# Fitting a nanobody to an acidic face of a GCN5 N-acetyltransferase

This site on the GCN5 N-acetyltransferase from Paenibacillaceae mixes carboxylates with exposed leucine, methionine and tyrosine side chains. The chemical problem is to cover the greasy parts without stripping water from charged groups and leaving them unpaired. All structures and binding outcomes here are computed predictions, not measurements.

Target sequence: MSRYRFYPMTKDRALQISKWQYEYPYSMYNMDSSEDSILELMNGEYYYALDEHDDLIGFICVGESARVLGGYTAGIYTDLRKLDMGLGLKPDLAGNGRGQEFLSQVLSFLNNQFSGREYQLVVAAFNERAIKVYERIGFVKETHFMSKYEEKELEFISMSYIKKNE

Starting nanobody: EVQLVESGGGVVQPGGSLRLSCAASGSILGLRFMAWYRQAPGKQRELVALIFSNGIIISADSVKGRFTISRVNAKDTVYLQMNSLRPEDTALYYCYMLQGDGGDRVAYWGQGTLVTVSS

Modelled complex:
């Protein structure tokens, strides 16, 4: 039974999401409310998620919007069968044990929207909780690579979810 | 260092046409979108049109149906075809390209090309 509903991003929801503030060290995932950030959220690759009470709980993105610049150099974006994905829970929901349920429903939504695709995501290596959630669902670590964040190099890990016979 | 090279500005009569072009001097990995902005005297810079790397286009309402943004695949080159020009389109037009996301975002600006529509 689906508890979450996913909709194409809107300007109002983009403005709300752009203001989310995560606690250190996850503040690297903060968006700024710049015009460029809002335009990217409106690029057709983002969806917002509502819970059963119509509260905004998270977002997902697919395609080039989910890519990290160092991944191009690392060569992880060359397999056309893979759909790149990213997701985020609202800050006050992140770390409350909701990640696995959210990811499971995200995958159900993506399977419905993009049948026949495998999924790939990238995650900062320090984010051990997210990595554990991804592994429990069935993502497998693949490539470790560095990407610039602000003025520092930060380690990322690519992880793939490969669907079995359908 | 990547530089944006613009061309195509000039003086035209109302109802005329111009085509602006902009090319990056090298390849930009992780390009998110390319755009044209404009700034008329005494006004804030405004988005005219943009094209995302996935091909989706956003245009300002004031130019829809008259201006068309396009890109050349495999090259970091963007065009703005400007038809049915009006005096209010007079502005300095800037090429813009956005690379990366989050903390690794880099914006590239052209120097601007002047478009003057005078009767």

Numbering runs sequentially along each chain rather than following an antibody scheme. Every swap was made in the binder, and each candidate was compared with the parent sequence, meaning the best design up to that point.

## 1. Arg32→Tyr

In CDR1, Arg32 lay against target Glu40, formed a salt bridge with it and hydrogen-bonded to the backbone of target Arg67. With tyrosine there, the complex was predicted to form far less readily. No reliable pose emerged, but losing a positive charge beside an acidic helix was a plausible cause.

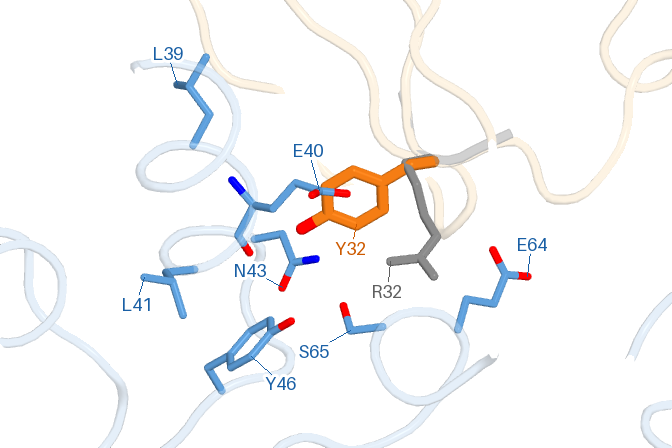
Arg32→Tyr overlaid on the parent pose near target Glu40 and Glu64, with the old side chain gray, the new one orange and target residues blue. Only one of the repeated predictions is pictured each time, with dashes for its possible hydrogen bonds; a bond that most other predictions lack is treated as absent in the text.

## 2. Phe52→Trp

Phe52 in CDR2 covered target Leu39, Glu40 and Asn43. The prediction was that tryptophan weakened binding. It reached the same residues, and binder Leu29 picked up target Tyr72, but binder Arg32 and Phe33 stopped packing against target Glu40. The larger ring may have crowded its neighbors.

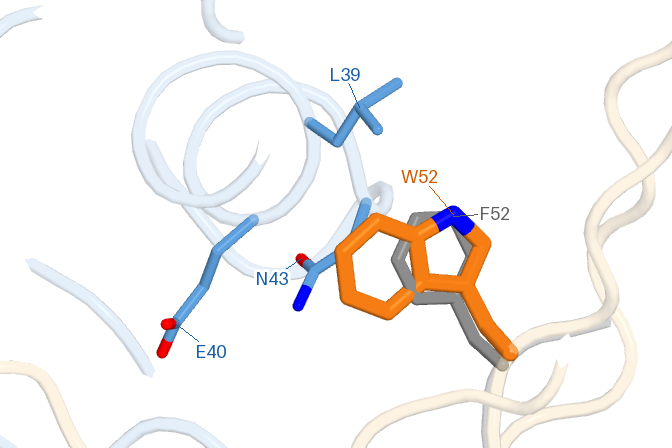
Phe52→Trp beside target Leu39, Glu40 and Asn43.

## 3. Asn54→Asp

Asn54 in CDR2 hydrogen-bonded to the target's Asn43 backbone and to Glu45, which it also rested against. For predicted binding, aspartate was strongly detrimental. The complex could not be modelled with confidence. Probably the swap removed a hydrogen-bond donor and set a repelling charge next to target Glu45.

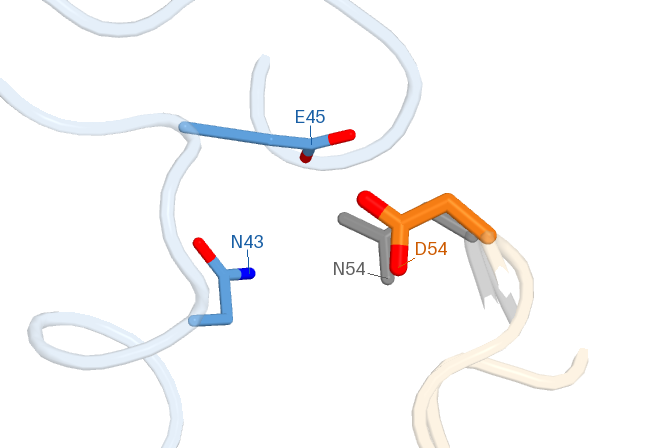
Asn54→Asp overlaid on the parent pose beside target Asn43 and Glu45.

## 4. Ile58→Phe

Ile58 in CDR2 only grazed target Leu39. Set against the parent sequence, the phenylalanine variant was inferior in computed binding. Its ring met target Leu39 and Met42, and binder Arg32 gained hydrogen bonds to the target backbone at Glu64 and Ser65. However, binder Phe33 lost target Glu40 and binder Leu47 lost target Leu39, so the new packing may have disturbed a better arrangement.

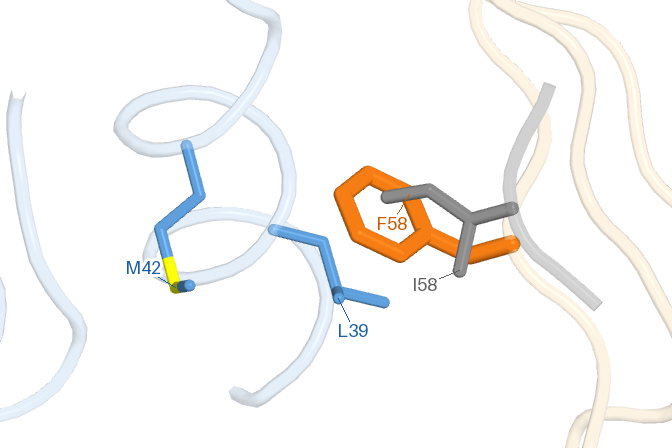
Ile58→Phe with target Leu39 and Met42.

## 5. Val106→Gly

Val106 in CDR3 had no lasting contact with the target. With glycine in its place, the complex was expected to form much less readily. No dependable pose was found, and contacts did not explain the loss. Valine may have supported a loop shape that flexible glycine could not hold.

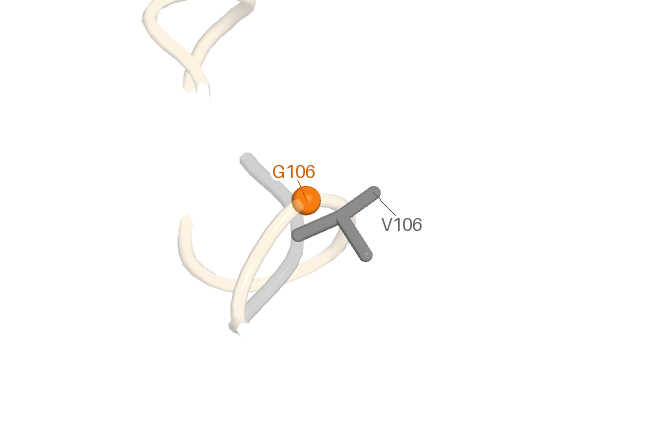
Val106→Gly overlaid on the parent pose, with no target residue near enough to draw.

## 6. Tyr96→Ile

Tyr96 in CDR3 leaned on target Asp36 and hydrogen-bonded to it. Modelling suggested that isoleucine greatly weakened binding, and the binder's placement became uncertain. Isoleucine is shorter and has no hydroxyl, so it likely left that carboxylate without a partner.

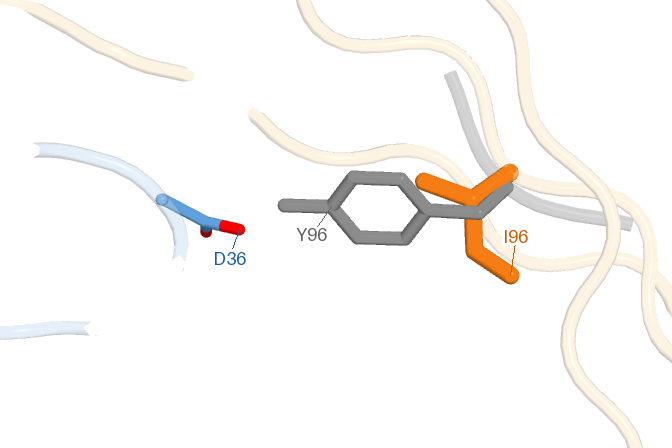
Tyr96→Ile beside target Asp36.

## 7. Ser53→Thr

Ser53 in CDR2 hydrogen-bonded to target Glu64. For modelled binding, threonine was detrimental. That bond survived, while binder Leu98 gained target Glu40 and binder Asp101 gained target Leu69. Yet the hydrogen bonds from binder Arg32 to the target's Arg67 backbone and from binder Asn54 to target Glu45 disappeared. The extra methyl perhaps nudged this polar network out of alignment.

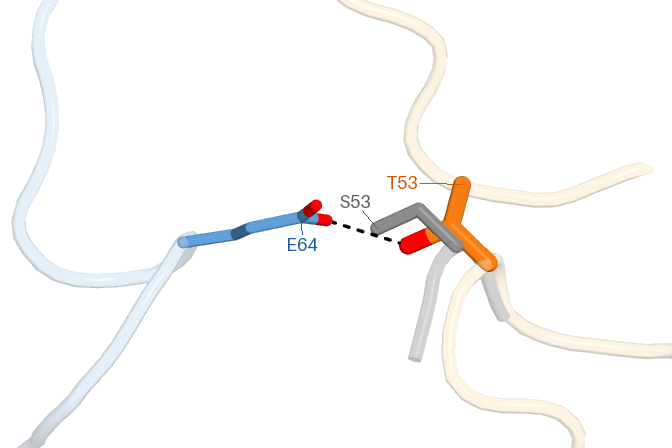
Ser53→Thr next to target Glu64.

## 8. Leu29→Val/Arg32→Glu/Asp101→Asn

In CDR1, Leu29 brushed target Leu69, Tyr72 and Thr73, while Arg32 held target Glu40 and the Arg67 backbone. Asp101 in CDR3 skimmed target Ser65 and Arg67. Compared with the parent sequence, this candidate's predicted binding was far inferior, and it had no trustworthy pose. Charge reversal beside target Glu40 was the obvious suspect, though the swaps were not tested separately.

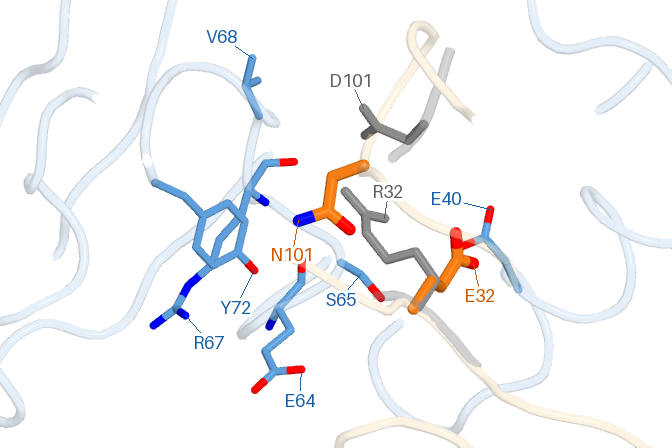
Arg32→Glu/Asp101→Asn overlaid on the parent pose near target Glu40, Glu64, Ser65 and Arg67.

## 9. Gly30→Met

Gly30 in CDR1 made only glancing contact with target Leu69 and Tyr72. With methionine there, the complex was predicted to form more readily, and this candidate became the parent sequence.

Met30 lay across target Arg67, Val68, Leu69 and Tyr72. Binder Phe52 gained target Met42, and binder Asp101 reached target Val68 and hydrogen-bonded to the Leu69 backbone. Covering this largely nonpolar patch apparently outweighed the loss of binder Arg32's bond to target Arg67 and of binder Leu47's contact with target Leu39.

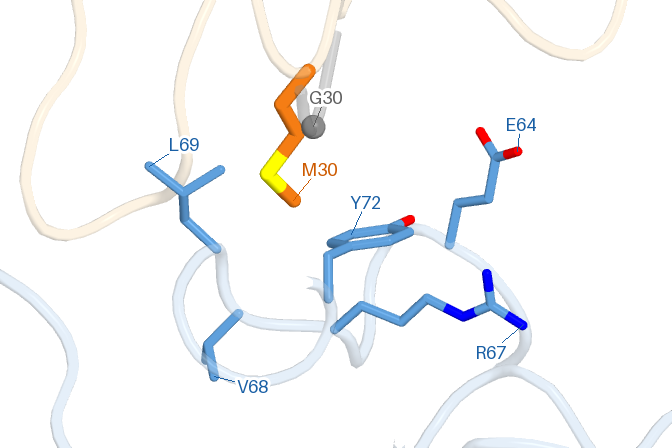
Gly30→Met among target Arg67, Val68, Leu69 and Tyr72.

## 10. Gly102→Phe

Gly102 in CDR3 had no consistent partner on the target. The calculation indicated that phenylalanine strengthened binding, so it joined Met30 in the parent sequence.

The ring settled against target Met28, Tyr29 and Tyr149, while binder Asp101 added packing on target Leu69 and a hydrogen bond to Ser147. Binder Met30 lost target Arg67, and binder Gly103 and Asp104 let go of target Glu150 and Lys148, respectively. Burying a ring among methionine and tyrosine side chains probably more than repaid those losses.

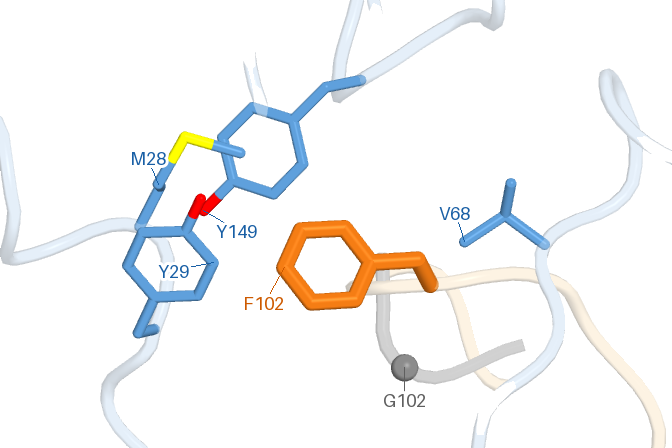
Gly102→Phe with target Met28, Tyr29, Val68 and Tyr149.

## 11. Arg32→Asn/Asn54→Gly/Gly103→Lys

Binder Arg32 now rested on target Glu40, binder Asn54 bonded to target Asn43 and Glu45, and Gly103 in CDR3 grazed target Tyr149. For predicted binding, the combined swaps were highly detrimental.

Asn32 held no stable contact, Gly54 hydrogen-bonded through its backbone to target Glu64, and Lys103 merely skirted the surface. Binder Phe33 and Leu98 also lost target Glu40. Shortening the side chains at 32 and 54 likely loosened the interface, but no single swap could be blamed.

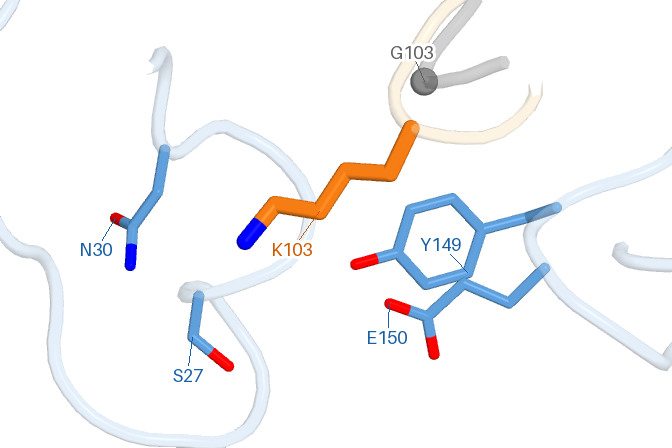
Gly103→Lys near target Ser27, Asn30, Tyr149 and Glu150.

## 12. Phe33→Arg

Phe33 in CDR1 spanned target Asp36, Leu39 and Glu40. Against the parent sequence, the arginine variant was far inferior in modelled binding.

Arg33 formed salt bridges with target Asp36 and Glu40 and still touched Leu39. Meanwhile, binder Met30 lost target Val68, binder Phe52 lost target Met42, and binder Asn54 lost its bond to target Glu45. The new charge pairs may not have covered the cost of shedding water and disrupting the surrounding fit.

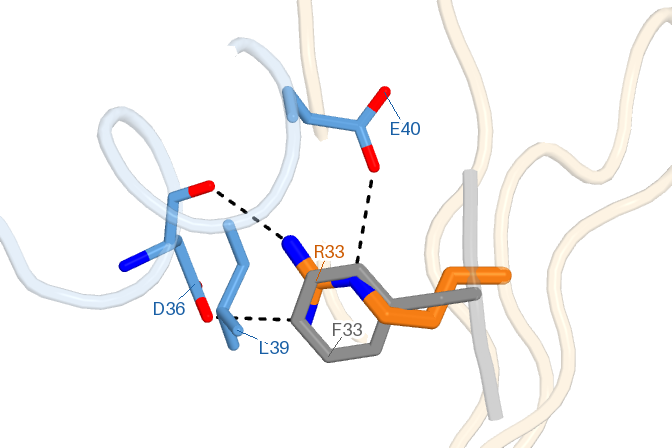
Phe33→Arg against target Asp36, Leu39 and Glu40.

## 13. Met30→Gly/Asn54→Gln/Leu98→Met

Binder Met30 covered target Val68 and Leu69, binder Asn54 bonded to target Asn43 and Glu45, and Leu98 in CDR3 sat on target Asp36 and Glu40. With these swaps, the complex was predicted to form far less readily.

The pose shifted, leaving Gly30 and Met98 scarcely in contact. Gln54 kept the bond to the target's Asn43 backbone but not the one to Glu45, and binder Phe33 slid off target Leu39 and Glu40. Poorer packing seemed a likely cause, though each swap's share remained unknown.

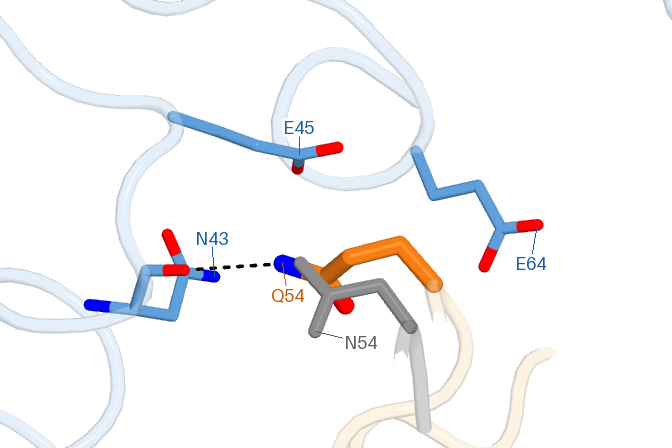
Asn54→Gln with target Asn43, Glu45 and Glu64.

## 14. Leu98→Thr

Here binder Leu98, lying against target Asp36 and Glu40, was changed alone. The prediction was that threonine weakened binding sharply. Thr98 made no persistent contact, binder Phe33 lost target Glu40, and binder Phe52 lost target Met42, despite gains elsewhere such as binder Phe102 reaching target Met31. Threonine was probably too short to fill the space beside the helix.

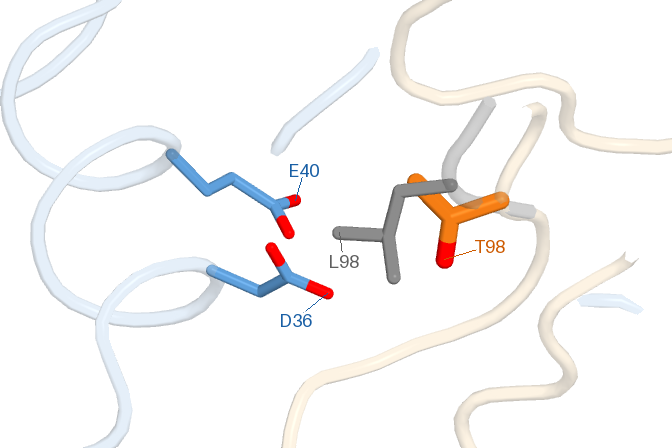
Leu98→Thr near target Asp36 and Glu40.

## 15. Phe52→Tyr/Ile56→Leu/Ile58→Tyr

In CDR2, Phe52 covered target Leu39, Met42 and Asn43, Ile56 touched target Asn43, and Ile58 grazed target Leu39 and Met42. For computed binding, the combination was beneficial, and all three swaps were kept.

Tyr52 retained the ring's packing and added a hydrogen bond to the target's Leu39 backbone. Leu56 stayed on target Asn43, while Tyr58 had no regular contact. Binder Leu29, Met30 and Leu47 gained target Leu69, Arg67 and Leu39, respectively. The new hydrogen bond was an attractive explanation, but no candidate isolated it.

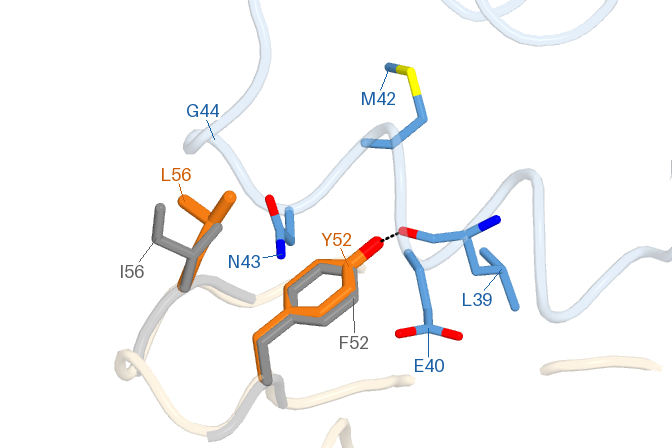
Phe52→Tyr/Ile56→Leu beside target Leu39, Met42 and Asn43.

## What this target wants from a binder

The best design carried Gly30→Met/Phe52→Tyr/Ile56→Leu/Ile58→Tyr/Gly102→Phe. Its predicted binding was far better than the starting nanobody's, and its interface was modelled with confidence.

Final sequence: EVQLVESGGGVVQPGGSLRLSCAASGSILMLRFMAWYRQAPGKQRELVALIYSNGLIYSADSVKGRFTISRVNAKDTVYLQMNSLRPEDTALYYCYMLQGDFGDRVAYWGQGTLVTVSS

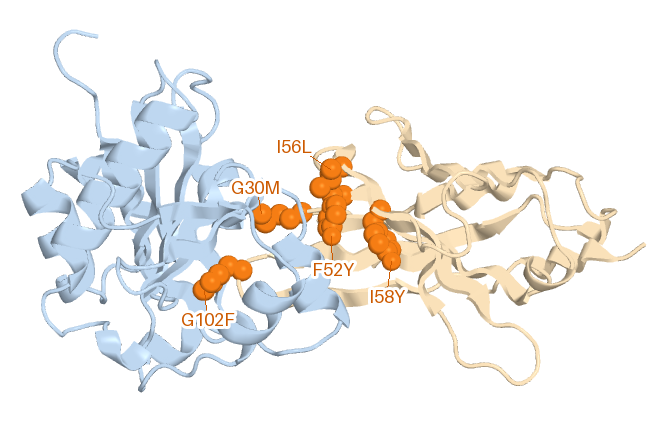
The final complex, with the target pale blue, the binder pale orange and the changed side chains as orange spheres.

Along the target helix bearing Asp36, Leu39 and Glu40, the predictions favored close packing by binder Phe33, Leu98 and a phenylalanine or tyrosine at 52, with binder Leu47 and Leu50 alongside. They also favored polar partners for the target's acids: binder Tyr96 for Asp36, binder Arg32 and Arg105 for Glu40, binder Ser53 for Glu64, and binder Asn54 for Glu45. Binder positions 47, 50 and 105 were never varied, so their roles rested on contacts alone.

The clearest predicted gains came from giving large hydrophobic side chains to glycine positions near nonpolar patches. Binder Met30 covered target Val68 and Leu69, and binder Phe102 reached target Met28, Tyr29 and Tyr149.

The predictions disfavored an acid facing the target's carboxylates, tryptophan at binder position 52, branching at 53, phenylalanine alone at 58, and smaller side chains at 96, 98 or even the noncontacting 106. They also disfavored trading binder Phe33 for arginine: even on this acidic surface, added salt bridges did not make up for a well-fitted ring.